# Nanobody interface on a bacterial DUF1330 protein

An aspartate, carrying a negative charge on the loop between a strand and a helix, was the most distinctive residue at this site on a bacterial DUF1330 domain-containing protein. Around it lay hydrophobic side chains, small polar residues, a lysine and an arginine. All structures and binding changes described here were computed, and none was checked by measurement.

Target sequence: MAVYLIADVKVTDDAWISDYATNVHDIVHNHGGKYLSRSGNITTIEGEELGTTLLALLEFPSAEAVQAFVNDPAYAKYRQARQAGSISRFHIIDDTDAAGTIPYLPKG

Starting nanobody (VHH): DVQLQESGGGLVQAGGSLRLSCAASGSIDRLFSVGWWRQAPGKEREFVARIAVGGKIELADSVKGRFTISIDSAENTLALQMNRLKPEDTAVYYCFALYLSEYWGQGTQVTVSS

Predicted structure:
Amino acid sequence: MAVYLIADVKVTDDAWISDYATNVHDIVHNHGGKYLSRSGNITTIEGEELGTTLLALLEFPSAEAVQAFVNDPAYAKYRQARQAGSISRFHIIDDTDAAGTIPYLPKG
Amino acid sequence: DVQLQESGGGLVQAGGSLRLSCAASGSIDRLFSVGWWRQAPGKEREFVARIAVGGKIELADSVKGRFTISIDSAENTLALQMNRLKPEDTAVYYCFALYLSEYWGQGTQVTVSS
Repeated sequence: MAVYLIADVKVTDDAWISDYATNVHDIVHNHGGKYLSRSGNITTIEGEELGTTLLALLEFPSAEAVQAFVNDPAYAKYRQARQAGSISRFHIIDDTDAAGTIPYLPKG
Repeated sequence: DVQLQESGGGLVQAGGSLRLSCAASGSIDRLFSVGWWRQAPGKEREFVARIAVGGKIELADSVKGRFTISIDSAENTLALQMNRLKPEDTAVYYCFALYLSEYWGQGTQVTVSS
């Protein structure tokens, strides 16, 4: 079982990025999470462009682990700096198939 | 990993002009911010100019009206046009870039004689 955190970050001030990028992945790891991607190399294949700077895709063992990461005091200064310097959209989705027809995913 | 290489430094008389160039190993358009810092002997490195996220140009007060920063996307270079140079502009000038990490060039010497 896994949950995926989708982080869409439109940077409005870049002063926080280097410190965040250097340190936050270890905090994610302490909560059982890992980055699958963290990239500004966004190519729109179909539809409107996202109009964003950076996408990150993270995997965590549970929604509770994501919440623990977000509320970790060690993360607080990085979260606040990111929120002040960006328009961010963070979303969680699970690892299920709503239709129940994909053999390697659980039905949800 | 971005590698930066400055060129165009040298000796110039006060009132003169120089154009610094910085070549980047990857596409400069992918970078969140690019700019120039400088360091005079015995002093801390100080901000000169940058093109920040969204293309916003920022200049130190000491160089406003005299320096112009630009990107040449075709040549994949960052430039600093320095006009009406003063002896106080004497320094090593460093190219700077930001993506997820900070990247610095090796520096190029600019010396302005009176």

Residues are numbered sequentially along each chain, without an antibody numbering scheme. In the starting model, the binder's CDR1 hydrogen-bonded to target Asn41 through Arg30 and rested Phe32 on target Ile17, Thr53 and Leu54. In CDR2, Arg50 formed a salt bridge with the aspartate, Asp14, while Val53 lay against target Val11 and Thr12. CDR3 met the target through Leu98, Tyr99, Leu100 and Glu102.

Each variant was compared with the parent sequence, meaning the best design up to that point. Mutations were carried forward only where stated.

## Asp14 and the neighboring helix

The binder with F32L and R50S was predicted to be a far weaker hit than the parent sequence. No reliable bound arrangement emerged. Leucine offered less surface than Phe32 to target Ile17, Thr53 and Leu54, and serine lacked the charge and reach that Arg50 brought to target Asp14. Either change could have been responsible.

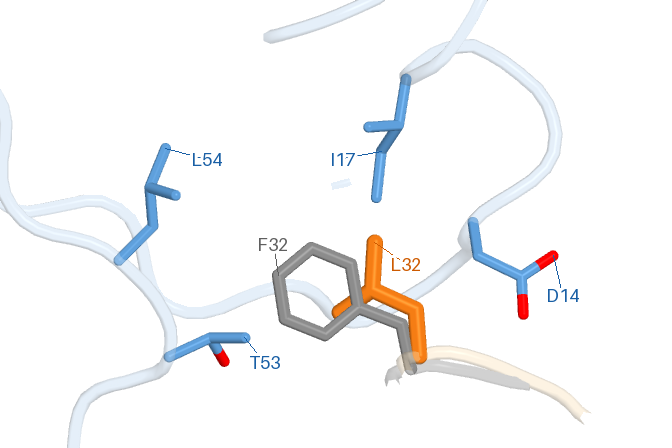
F32L near target Asp14, Ile17, Thr53 and Leu54, with the variant laid onto the earlier design's pose (old side chain gray, new one orange, target residues blue). Here and below, any dashes link polar atoms that lie close in one sampled model; the text follows the consensus of the predictions, so the two can differ.

For R30L with L98E, the computed call was that binding fell sharply. The binder could not be placed with confidence. Leucine could not reproduce the hydrogen bond from Arg30 to target Asn41, and glutamate put a negative charge where Leu98 had touched target Asp14. Repulsion was plausible, but the two mutations were not separated.

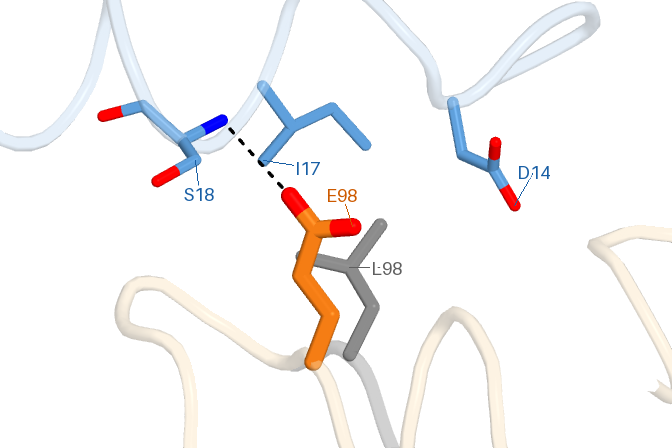
L98E beside target Asp14, Ile17 and Ser18.

The predicted effect of L100V on binding was neutral. Binder Leu100 had contacted target Ala21, Arg38 and Leu54, whereas the shorter valine kept only Arg38. Binder Val53 also lost touch with target Thr12. These contacts apparently mattered little here, and leucine was retained.

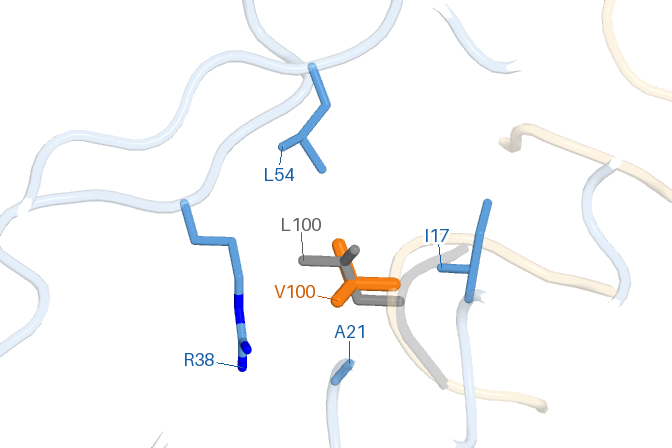
L100V among target Ile17, Ala21, Arg38 and Leu54.

Applied to the parent sequence, S101L favored binding in the model. Binder Ser101 had only grazed target Ser18, while leucine brushed Ser18, Ala21 and Thr22 along the helix. Binder Arg30 also gained packing against target Asn41. A little extra nonpolar cover on the helix may have helped, though the contacts were light. This variant became the parent sequence.

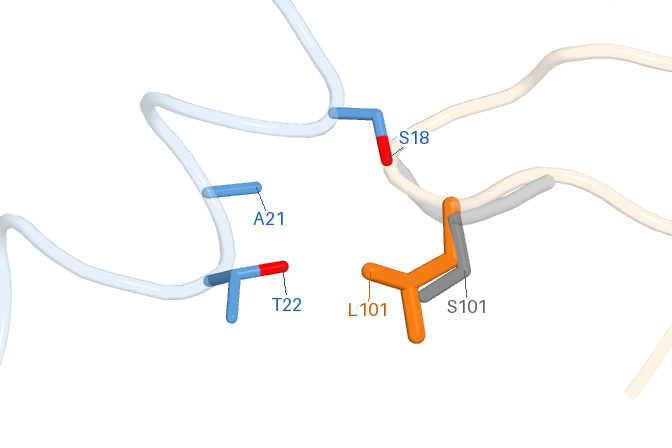
S101L alongside target Ser18, Ala21 and Thr22.

## The strand and loop contacts

V53S and L98Y were assessed together, and the predicted verdict was a large loss. The model gave no dependable complex. Serine replaced a hydrophobic contact to target Val11 and Thr12 with a small polar group, and tyrosine brought a bulky ring to where Leu98 met target Asp14. This pair alone could not show which mattered.

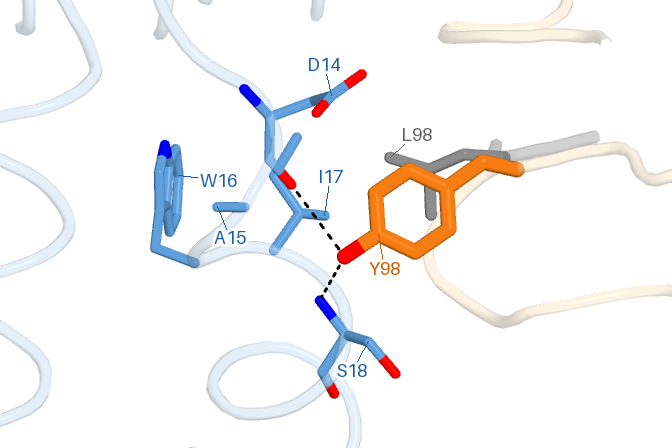
L98Y near target Asp14, Ala15, Trp16, Ile17 and Ser18.

With F32D and Y99F in place, the binder was expected to hold the target far more loosely. Its position on the target became uncertain. Aspartate put a charge where Phe32 had rested on target Ile17 and Thr53, a likely penalty beside a hydrophobic side chain. Phenylalanine removed the hydroxyl from Tyr99, which had hydrogen-bonded to the backbone of target Gly40.

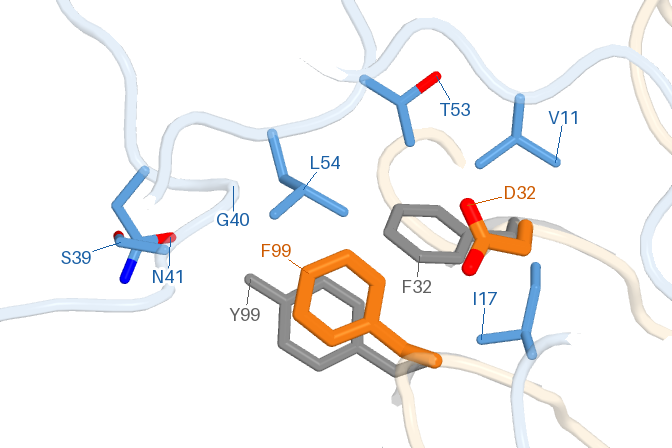
F32D and Y99F with target Val11, Ile17, Ser39, Gly40, Asn41, Thr53 and Leu54.

The binder carrying V53L and L100A was a much weaker predicted hit than the parent sequence. No convincing docked structure was obtained. Leucine added bulk where Val53 met target Val11 and Thr12, and alanine removed most of the side chain that had lain against target Arg38. Crowding, lost packing or both could have contributed.

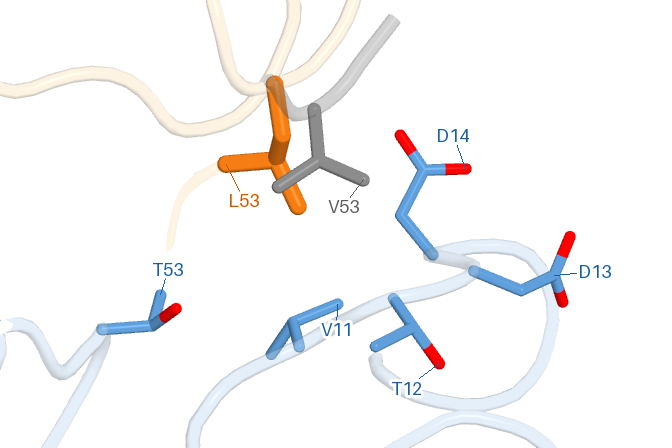
V53L near target Val11, Thr12, Asp13, Asp14 and Thr53.

## The interface rim and the Gly40 loop

The computed call for G55N was that binding stayed flat. Neither glycine nor asparagine at this CDR2 position made lasting contact with the target, which probably explained the tolerance. Binder Arg30 lost its packing on target Asn41 without evident cost. The parent sequence kept Gly55.

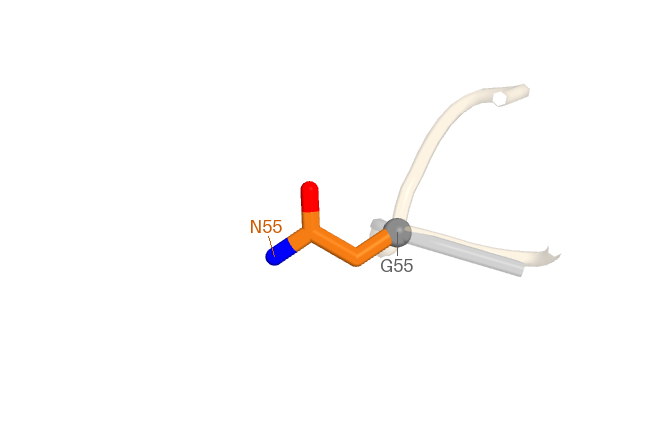
G55N, with no target residue close enough to be drawn.

The modelled effect of E102D on binding was detrimental. Binder Glu102 had leaned on target Ser18, whereas the shorter aspartate made hydrogen bonds to it, one involving backbone. Binder Leu98 also gained contact with target Ile17. The contacts did not explain the decline, although new hydrogen bonds can bring little benefit when they merely replace bonds to water.

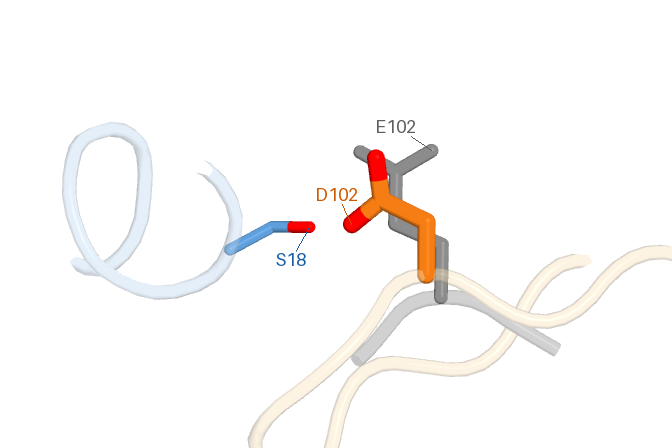
E102D next to target Ser18.

Applied alone to the parent sequence, Y99F was predicted to disfavor binding. Binder Tyr99 had both rested on target Gly40 and hydrogen-bonded to its backbone, while phenylalanine only skimmed Ile17, Gly40 and Leu54. Elsewhere, binder Phe32 gained target Val11 and binder Arg30 lost its packing on Asn41. The hydroxyl probably held the ring against the loop. The decline was smaller than with F32D included, suggesting that the aspartate had added its own penalty.

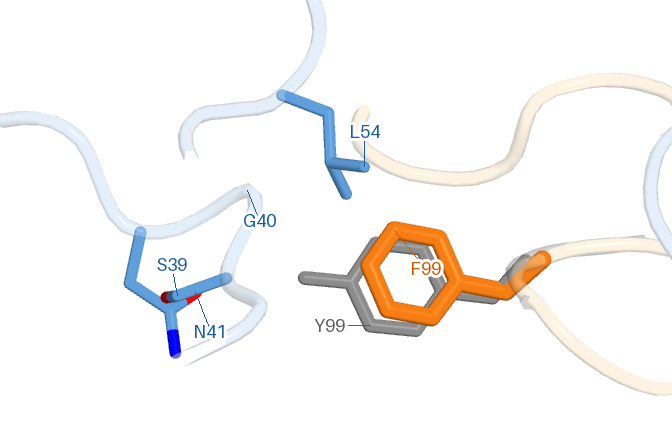
Y99F near target Ser39, Gly40, Asn41 and Leu54.

R30Y and E102L were assessed as a pair, with a loss as the predicted verdict. Binder Arg30 had lain against target Asn41, which tyrosine hardly reached. Leucine at binder position 102 still contacted target Ser18, as glutamate had. The weakened Asn41 contact was the visible difference, but neither mutation was isolated.

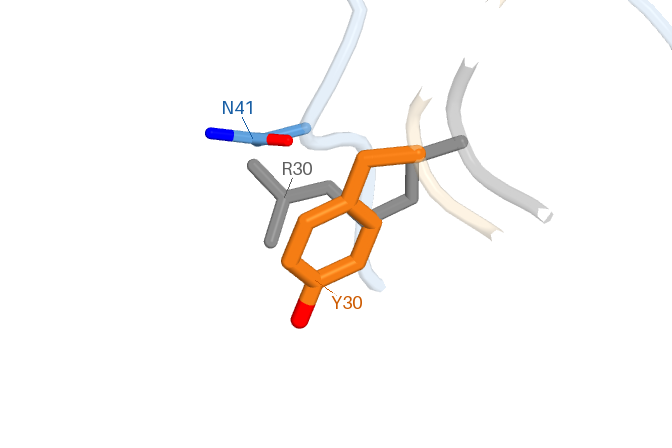
R30Y beside target Asn41.

## CDR3 between Asp14 and Arg38

With L98Y alone, the binder was expected to bind much more loosely. No trustworthy complex was found once tyrosine replaced the leucine that touched target Asp14. The space probably could not accommodate a large, rigid ring. This mutation was enough to account for the earlier result with V53S, leaving the effect of that serine unknown.

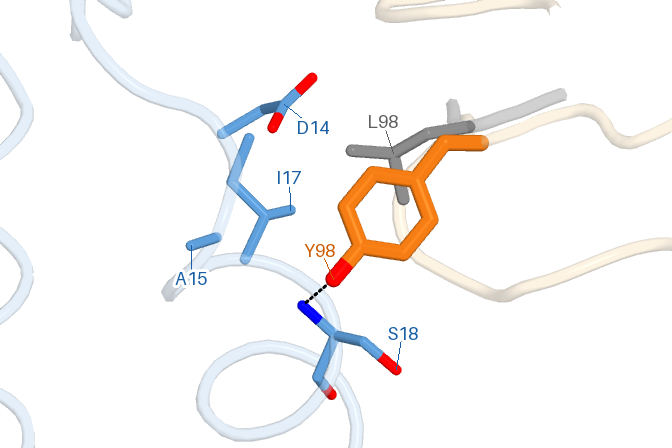
L98Y with target Asp14, Ala15, Ile17 and Ser18.

The binder with L100P was a weaker predicted hit than the parent sequence. In the parent model, Leu100 rested on target Arg38, whereas proline contacted Ala21 instead. Binder Leu98 gained target Ile17. Losing the Arg38 contact may have mattered, as may proline's restriction of the CDR3 backbone.

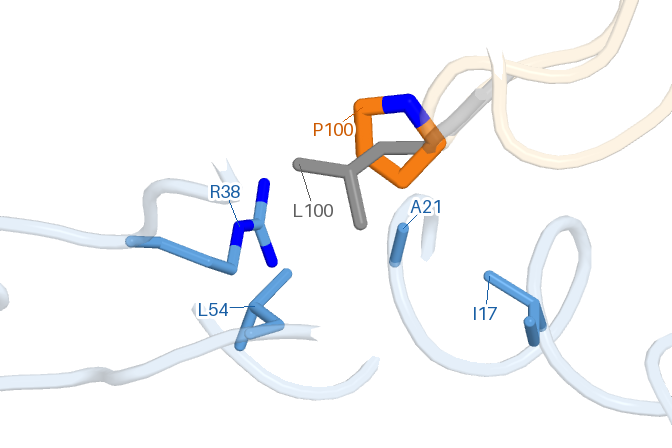
L100P among target Ile17, Ala21, Arg38 and Leu54.

## Charged contacts at Asp14, Ser18 and Lys10

For R50K with E102K, the computed call was that binding rose. Binder Lys50 preserved the salt bridge to target Asp14, and Lys102 lay against target Ser18 as glutamate had. The unchanged contacts did not explain the gain. A more positive binder might have suited this overall acidic target, but neither mutation could be credited alone. Both entered the parent sequence.

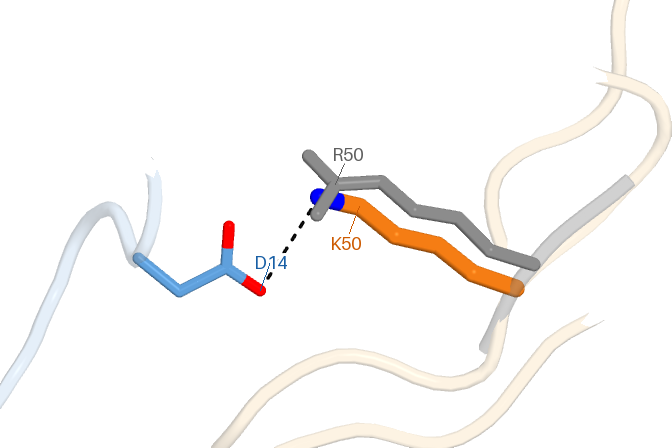
R50K beside target Asp14.

The predicted effect of S33A with G54E on binding was favorable. Binder Ser33 had hydrogen-bonded to target Asp14, which alanine only brushed. Binder Gly54 had made no persistent contact, but glutamate formed a salt bridge with target Lys10. The new charge pair plausibly outweighed the lost hydrogen bond, although the mutations were not tested separately. Both were carried forward.

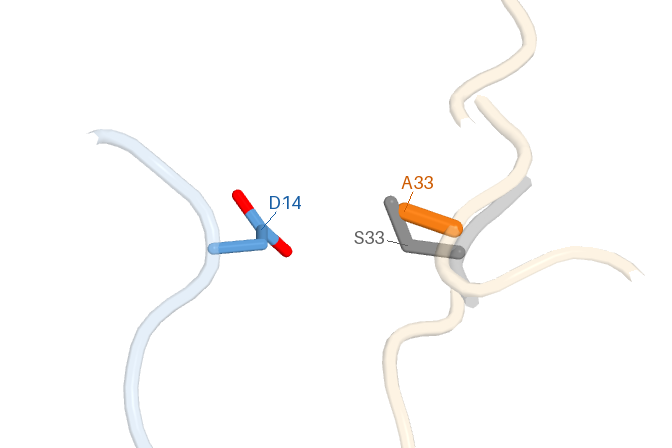
S33A next to target Asp14.

## Side chains around Ile17 and Leu54

Applied to the new parent sequence, F32W disfavored binding in the model. Binder Phe32 had contacted target Ile17, Gly40, Thr53 and Leu54, and tryptophan kept all but Gly40. Binder Tyr99 gained a hydrogen bond to target Asn41. The larger ring may have fitted this patch less closely, despite its greater hydrophobic surface.

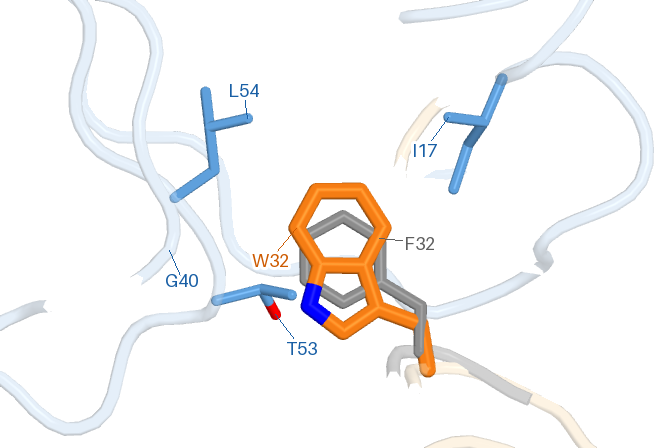
F32W among target Ile17, Gly40, Thr53 and Leu54.

L100Y and K102H were assessed together, and the predicted verdict was a large loss. Binder Tyr100 reached target Ala21 and Leu54 as well as leucine's partner Arg38, while His102 retained little of lysine's contact with target Ser18. Binder Val53 gained target Thr12, but Phe32 lost target Leu54 and Tyr99 lost both its hydrogen bond and its packing at target Gly40. The added ring may have displaced those neighbors, though histidine could also have contributed.

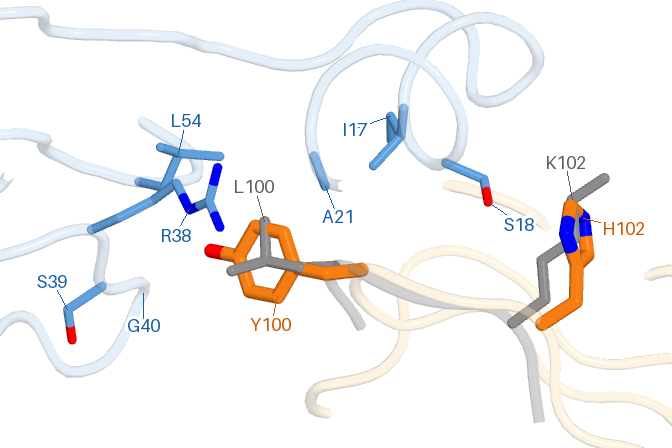
L100Y and K102H with target Ile17, Ser18, Ala21, Arg38, Ser39, Gly40 and Leu54.

With Y99H and K102L in place, the binder was expected to hold the target more loosely. Binder His99 made no stable contact, giving up tyrosine's hold on target Gly40. Leu102 exchanged lysine's packing on target Ser18 for a backbone hydrogen bond. Histidine was probably too short to reach the loop, consistent with the role suggested by Y99F, but the lysine's charge was lost too.

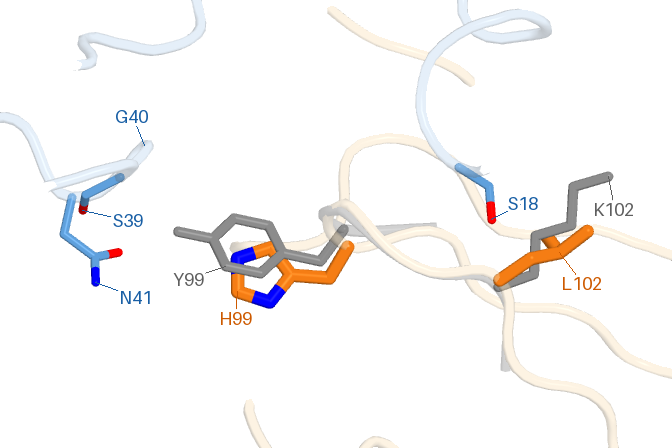
Y99H and K102L near target Ser18, Ser39, Gly40 and Asn41.

The binder with L100I was a weaker predicted hit than the parent sequence. Isoleucine kept the contact with target Arg38 and added Leu54, and binder Tyr99 gained a hydrogen bond to target Asn41. These contacts did not account for the decline. Branching near the backbone was not a sufficient explanation either, since valine had been tolerated in an earlier parent sequence.

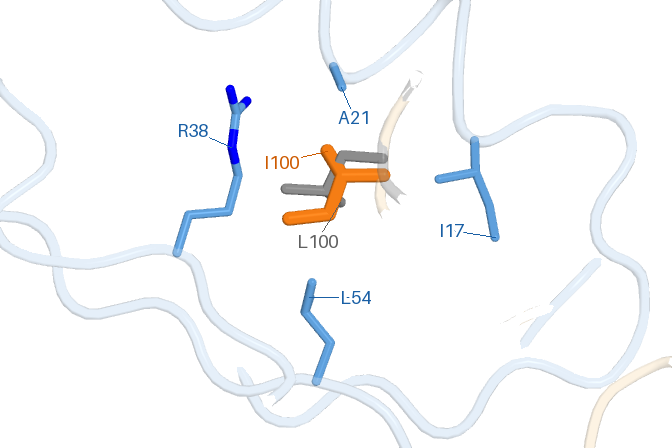
L100I among target Ile17, Ala21, Arg38 and Leu54.

## The resulting design and the target's preferences

The best design combined S33A, R50K, G54E, S101L and E102K. It was predicted to bind far better than the starting nanobody, with a confidently modelled interface.

Final sequence: DVQLQESGGGLVQAGGSLRLSCAASGSIDRLFAVGWWRQAPGKEREFVAKIAVEGKIELADSVKGRFTISIDSAENTLALQMNRLKPEDTAVYYCFALYLLKYWGQGTQVTVSS

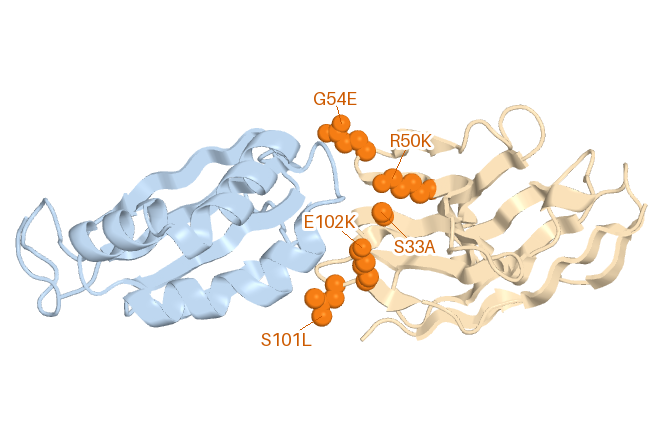
The whole final complex, with the target pale blue, the binder pale orange and the side chains that differ from the start as orange spheres.

The predictions favored a closely fitted core. This comprised binder Phe32 on target Ile17, Gly40, Thr53 and Leu54, Leu98 against target Asp14 and Ile17, and Tyr99 hydrogen-bonded to the target Gly40 backbone. Leucine suited binder position 100 against target Arg38, with valine the only replacement that proved neutral. Arg30 at target Asn41 and Val53 at target Val11 were retained, although they were only ever changed in pairs.

Around that core, the predictions favored complementary charges, with binder Lys50 at target Asp14 and Glu54 at target Lys10. Along the target helix, they favored leucine at binder position 101 and lysine at 102. The evidence for Lys50, Lys102, Glu54 and Ala33 came only from paired mutations.

They argued against larger rings at binder positions 32 and 98, removal of the Tyr99 hydroxyl, proline or isoleucine at 100, and aspartate at 102. Acidic residues at 32 or 98 and tyrosine at 100 also looked unfavorable, though only in combinations. Extra contacts alone did not reliably improve predicted binding to this target.